The target is a PilZ domain-containing protein from Sphingomonas: MSVQPIDAHEQRANLRLTLHAEGRLSEPYAGQHGIELLDISSTGARISTYRRFHTGQTLYLTVDQLRSIKCEVRWSRPGEVGVAFERPLHVAILEHLAAAHRT

The starting design is a 68-residue minibinder: SREEREEDIKSILRLFARFVKSGKASRRQLELYLSFLEYAEEVVKRSESEELKRLYEELKRAIEEAMA

Predicted starting complex, target first:
Amino acid sequence: MSVQPIDAHEQRANLRLTLHAEGRLSEPYAGQHGIELLDISSTGARISTYRRFHTGQTLYLTVDQLRSIKCEVRWSRPGEVGVAFERPLHVAILEHLAAAHRT
Amino acid sequence: SREEREEDIKSILRLFARFVKSGKASRRQLELYLSFLEYAEEVVKRSESEELKRLYEELKRAIEEAMA
Repeated sequence: MSVQPIDAHEQRANLRLTLHAEGRLSEPYAGQHGIELLDISSTGARISTYRRFHTGQTLYLTVDQLRSIKCEVRWSRPGEVGVAFERPLHVAILEHLAAAHRT
Repeated sequence: SREEREEDIKSILRLFARFVKSGKASRRQLELYLSFLEYAEEVVKRSESEELKRLYEELKRAIEEAMA
């Protein structure tokens, strides 16, 4: 999604929110794993997990009963994985998560 | 797929409606949820899903009530 929100009071795609939200990561044709979402932007997220993944691997992230968000692994290191979303998240989703989890 | 996208939008509509109805959504958040409705409108209009259309209208009504 290359179109940016046109509302000037909304933060742009580079908004990155620090969170401590519980979520799940799914691997295609494999199980789900509990994780903690550490931060999120319109284009990606940083996730706390003991699992290791391969760069380029497809994963699905679930937070707040939202249906799974398709992601690609950008990097993986002990305790942490960085993912990019297949499609940018709508700013309403980011701001909702901020309101629900930024305490 | 189209089915996956519609199911994603349904889950988002449910989530936003619950948040609006809880009374916790700020004016700015209500405006953002309206922009999400605009974003979703084409998918909803073309959909055969009665549930998707119902959830769309439910959120729209909840926002209107909260902004009144």

The site combines a target helix, bearing Ala92, Ile93, Glu95 and His96, with loop residues Gln65, Leu66, Arg67 and His90. The binder lays its first two helices across this surface. All structures and binding effects here are inferred by computation, not observed in experiments. Each round edits the reference, meaning the best binder so far, which stays until a variant beats it.

## Round 1

Problem: How does tryptophan in place of Phe16 look for binding?

Solution: Very poor; predicted binding deteriorates sharply. Phe16, on the binder's first helix, rests against target Ala92, Ile93 and His96. With tryptophan no reliable pose emerges, perhaps because the larger ring cannot fit.

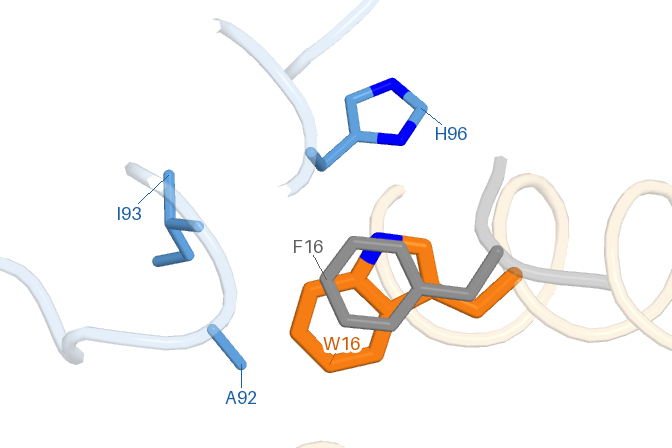
Tryptophan (orange) in place of Phe16 (gray), with target Ala92, Ile93 and His96 (blue). These views use one predicted model apiece and draw its polar contacts as dashes; the description keeps to bonds found in a majority of the models.

## Round 2

Problem: Do valine in place of Phe16 and arginines in place of Leu32 and Phe36 strengthen or weaken the complex?

Solution: They weaken the modelled complex greatly. The original side chains cover target His90, Ala92, Ile93, Glu95 and His96, whereas the variant cannot be placed confidently. Lost hydrophobic packing is plausible, though no single edit can be blamed.

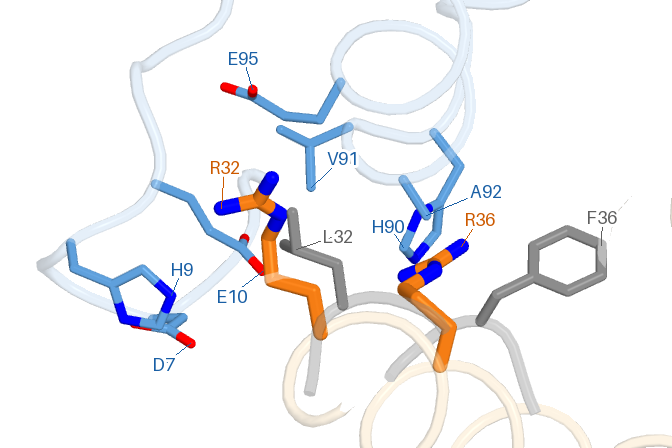
Arginines in place of Leu32 and Phe36, near target His90, Ala92 and Glu95.

## Round 3

Problem: If the binder carried leucine in place of Gln29, would binding get stronger?

Solution: Yes, much stronger by prediction, and this becomes the reference. On the second helix, glutamine only grazes target Glu95, His96 and Ala99. Leucine settles against Glu95 and His96, and binder Phe19 gains contact with target Ala100. A nonpolar side chain probably extends the buried patch.

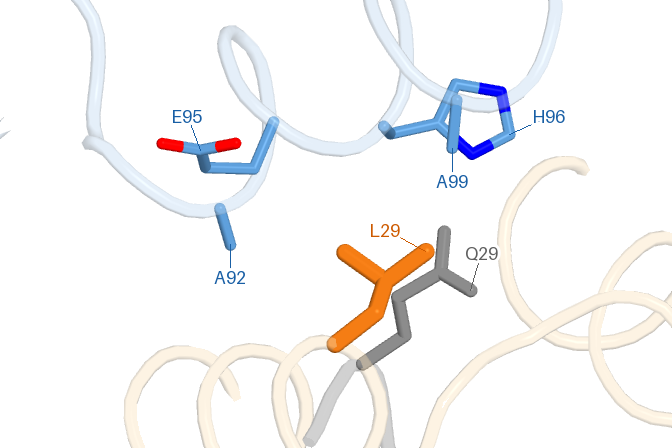
Leucine in place of Gln29, with target Glu95, His96 and Ala99.

## Round 4

Problem: Can a variant with tyrosine in place of Leu15, isoleucine in place of Phe16 and valine in place of Phe36 out-bind the reference?

Solution: No, it is predicted to fall far short. Binder Leu15 normally meets target Leu66 and His96. With it enlarged and both phenylalanine rings gone, there is no dependable pose, and the effects cannot be separated.

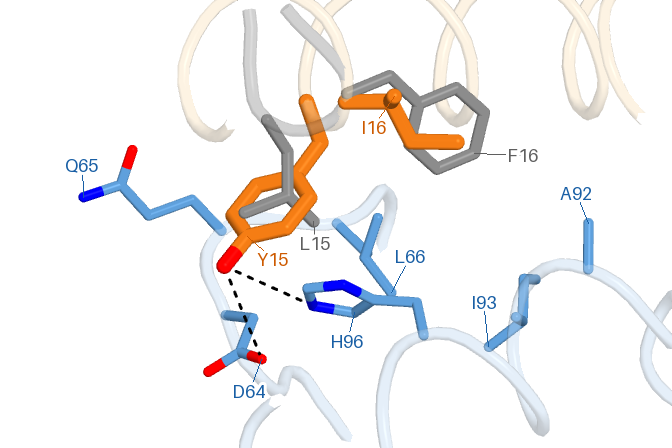
Tyrosine in place of Leu15 and isoleucine in place of Phe16, near target Leu66, Ile93 and His96.

## Round 5

Problem: With tyrosine in place of Phe19, valine in place of Tyr33 and glutamine in place of Tyr39, how does the binder compare?

Solution: It is expected to bind far worse. In the reference, Phe19 covers target His96, Ala99 and Ala100, Tyr33 hydrogen-bonds to target His96, and Tyr39 leans on target His90. Changing them together leaves the binder's placement uncertain.

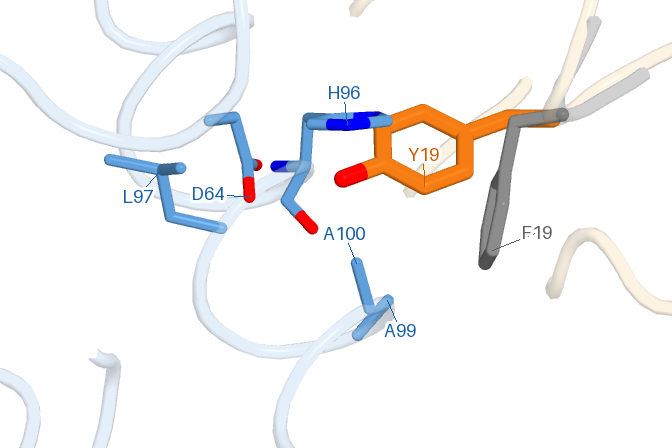
Tyrosine in place of Phe19, with target His96, Ala99 and Ala100.

## Round 6

Problem: Does binding rise with glutamate in place of Asp8, lysine in place of Phe19 and leucine in place of Ala62?

Solution: No, computed binding stays about flat. Position 8 loses its salt bridge to target Arg67, lysine retains only target His96, and position 62, on the third helix, makes no lasting contact. New hydrogen bonds, from binder Glu4 to target Tyr60 and binder Ser11 to the target's Gln65 backbone, may compensate.

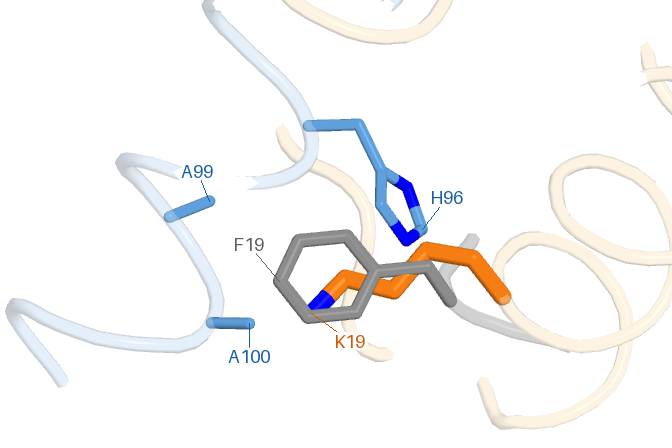
Lysine in place of Phe19, with target His96, Ala99 and Ala100.

## Round 7

Problem: How do glutamine in place of Arg18 and tyrosines in place of Leu32 and Phe36 look for binding?

Solution: Poor; predicted binding deteriorates greatly. The binder shifts, and position 18 loses its hydrogen bond to target Gln65. Position 32 trades target Ala92 for His9, and position 36 trades target His90 for Ala92. This round alone cannot say which edit matters.

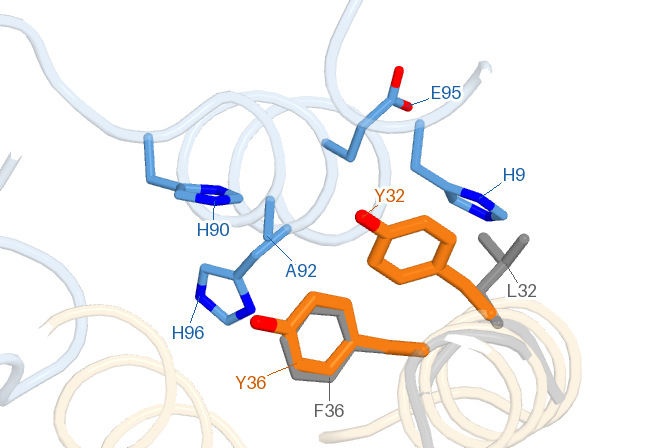
Tyrosines in place of Leu32 and Phe36, near target His9, His90 and Ala92.

## Round 8

Problem: Does isoleucine in place of Phe19 strengthen or weaken the complex?

Solution: It weakens the modelled complex severely. Isoleucine scarcely reaches target His96, the pose moves, and binder Asp8 loses its salt bridge to target Arg67. A short, branched side chain seems unable to span the ring's space.

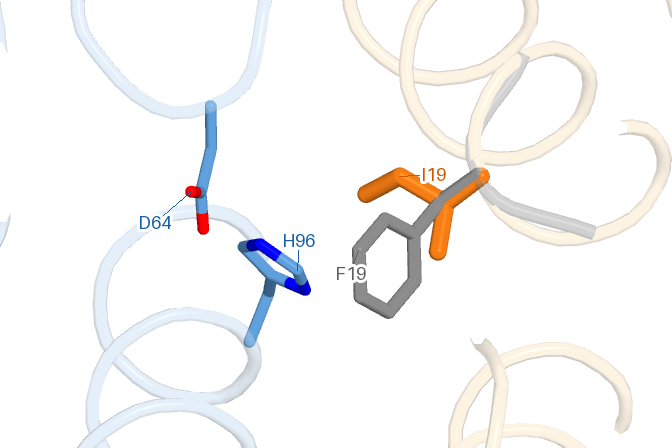
Isoleucine in place of Phe19, with target Asp64 and His96.

## Round 9

Problem: If the binder carried tyrosine in place of Arg28, would binding get stronger?

Solution: No, it is predicted to weaken instead. This second-helix arginine forms a salt bridge with target Glu95. Tyrosine still touches that glutamate, suggesting that the charge is what helps.

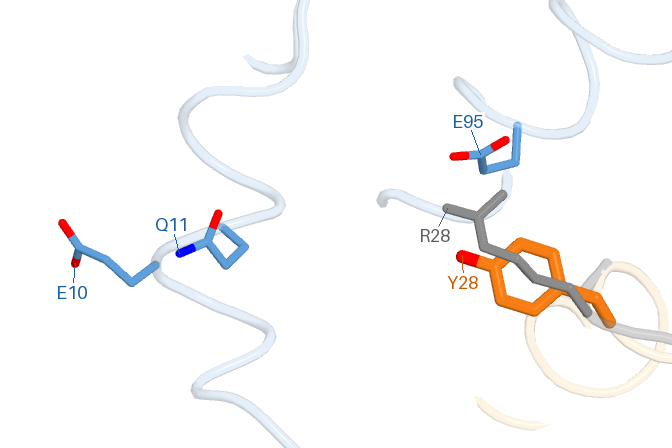
Tyrosine in place of Arg28, with target Glu10, Gln11 and Glu95.

## Round 10

Problem: Can the variant with serine in place of Phe36 out-bind the reference?

Solution: No, its computed binding falls far short. The ring lies against target His90, while serine merely brushes His90 and Ala92. It is probably too small and polar to cover that surface.

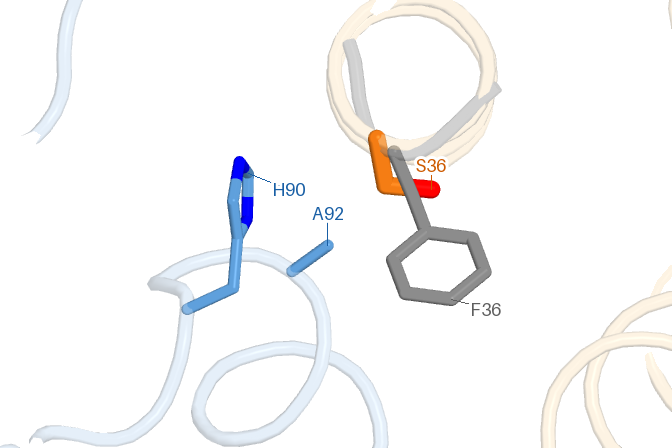
Serine in place of Phe36, with target His90 and Ala92.

## Round 11

Problem: With methionine in place of Phe36, how does the binder compare?

Solution: It is predicted to bind worse, though the loss is smaller than with serine. Methionine keeps the contact with target His90, so nonpolar bulk appears useful, and a flat ring better still.

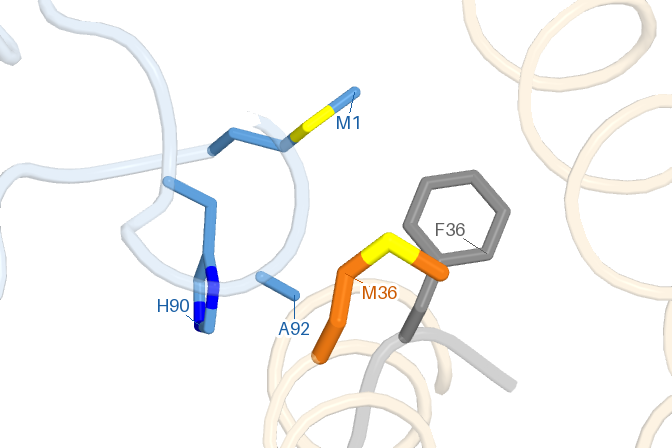
Methionine in place of Phe36, with target Met1, His90 and Ala92.

## Round 12

Problem: Does binding rise with aspartate in place of Glu7, arginine in place of Leu29 and tyrosine in place of Leu32?

Solution: No, expected binding falls steeply. In the reference, Glu7 lies along target Arg67 and both leucines press on the target helix. The variant has no trustworthy pose, possibly because that leucine patch is disrupted.

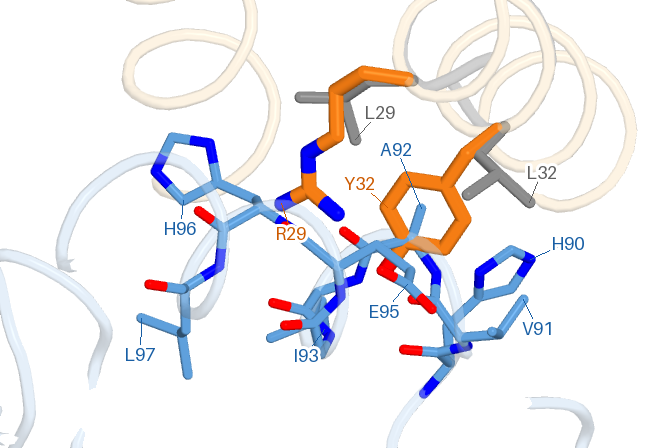
Arginine in place of Leu29 and tyrosine in place of Leu32, near target Ala92, Glu95 and His96.

## Round 13

Problem: How does glutamine in place of Arg18 look on its own?

Solution: Promising: predicted binding improves, and the edit is carried forward. The hydrogen bond to target Gln65 disappears with no stable replacement, so the contacts do not explain the gain. Round 7's loss now seems attributable to one or both tyrosines.

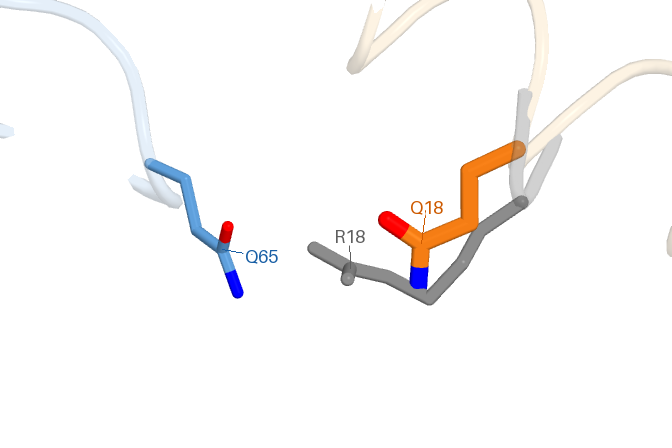
Glutamine in place of Arg18, with target Gln65.

## Round 14

Problem: Does histidine in place of Phe16 strengthen or weaken the complex?

Solution: It weakens the modelled complex drastically, leaving no convincing pose. Histidine is aromatic but smaller and more polar, which probably suits target Ala92 and Ile93 poorly.

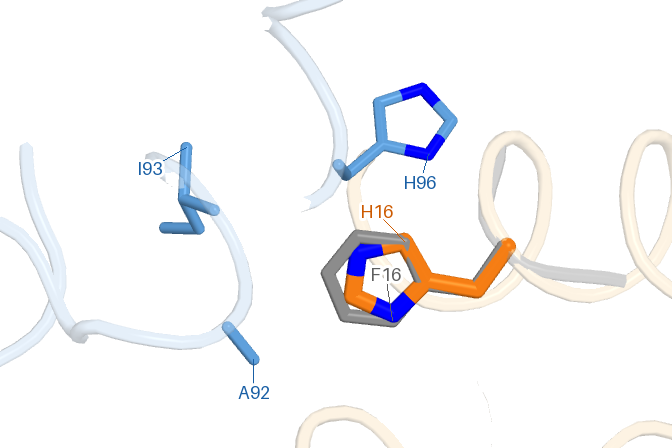
Histidine in place of Phe16, with target Ala92, Ile93 and His96.

## Round 15

Problem: If the binder carried leucine in place of Phe19, would binding get stronger?

Solution: No, it is predicted to become far weaker. Without the ring over target His96, Ala99 and Ala100, this variant lacks a clear pose. As with isoleucine, hydrophobicity alone seems insufficient.

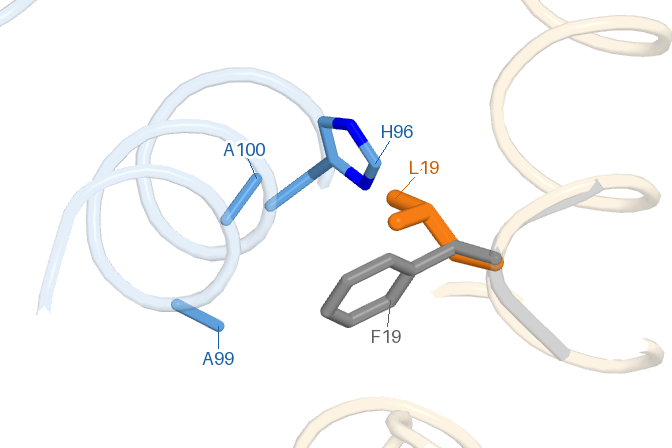
Leucine in place of Phe19, with target His96, Ala99 and Ala100.

## Round 16

Problem: Can a variant with valine in place of Ile12, alanine in place of Ser35 and threonine in place of Val43 out-bind the reference?

Solution: Yes, by prediction it can, and all three edits are kept. Position 12 retains target Ile93 and exchanges target Leu66 for Met1. Position 35 still skims target His90, position 43 has no steady contact, and binder Ser11 stops packing against target Arg67. These changes single out no clear cause.

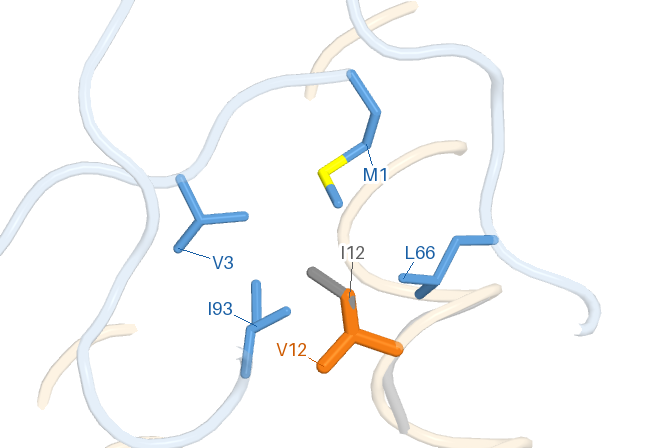
Valine in place of Ile12, with target Met1, Leu66 and Ile93.

## Round 17

Problem: With phenylalanine in place of Leu32, how does the binder compare?

Solution: It is expected to bind far worse. The ring still meets target Ala92 and Glu95, but the pose shifts, parting binder Asp8 from target Arg67 and binder Phe16 from target Ile93. The extra bulk may push the binder out of register.

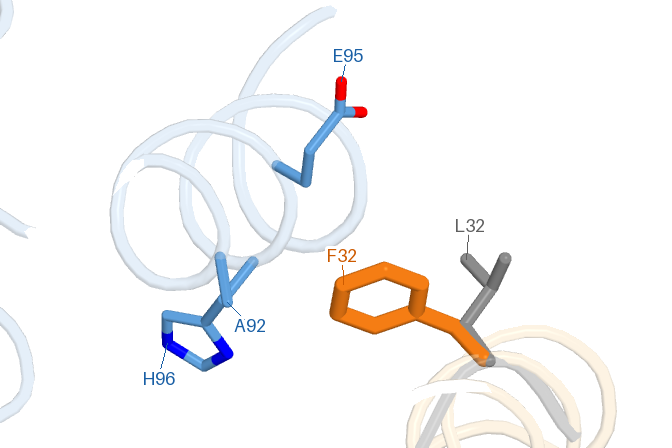
Phenylalanine in place of Leu32, with target Ala92, Glu95 and His96.

## What the target wants

The best design, predicted to bind far better than the start, carries Val12, Gln18, Leu29, Ala35 and Thr43: SREEREEDIKSVLRLFAQFVKSGKASRRLLELYLAFLEYAEETVKRSESEELKRLYEELKRAIEEAMA

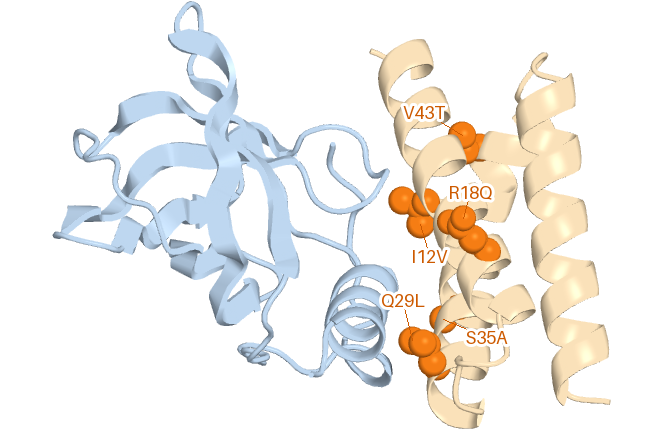
The final complex, with the target pale blue, the binder pale orange and side chains that differ from the start as orange spheres.

The predictions favor a closely fitted nonpolar face around the target helix. On the binder, that means Phe16 and Phe19, with leucines at 29 and 32, while Phe36 covers neighboring target His90. Binder Leu15, Tyr33 and Tyr39 also line the interface, though none is tested alone.

Among polar contacts, the predictions favor binder Arg28 opposite target Glu95. The best design also keeps binder Asp8 paired with target Arg67, but does without a hydrogen bond from position 18.

They argue against aromatic bulk at binder position 32, a larger or more polar ring at 16, branched aliphatic side chains at 19, and removing the ring at 36. Shape appears to matter here as much as hydrophobicity.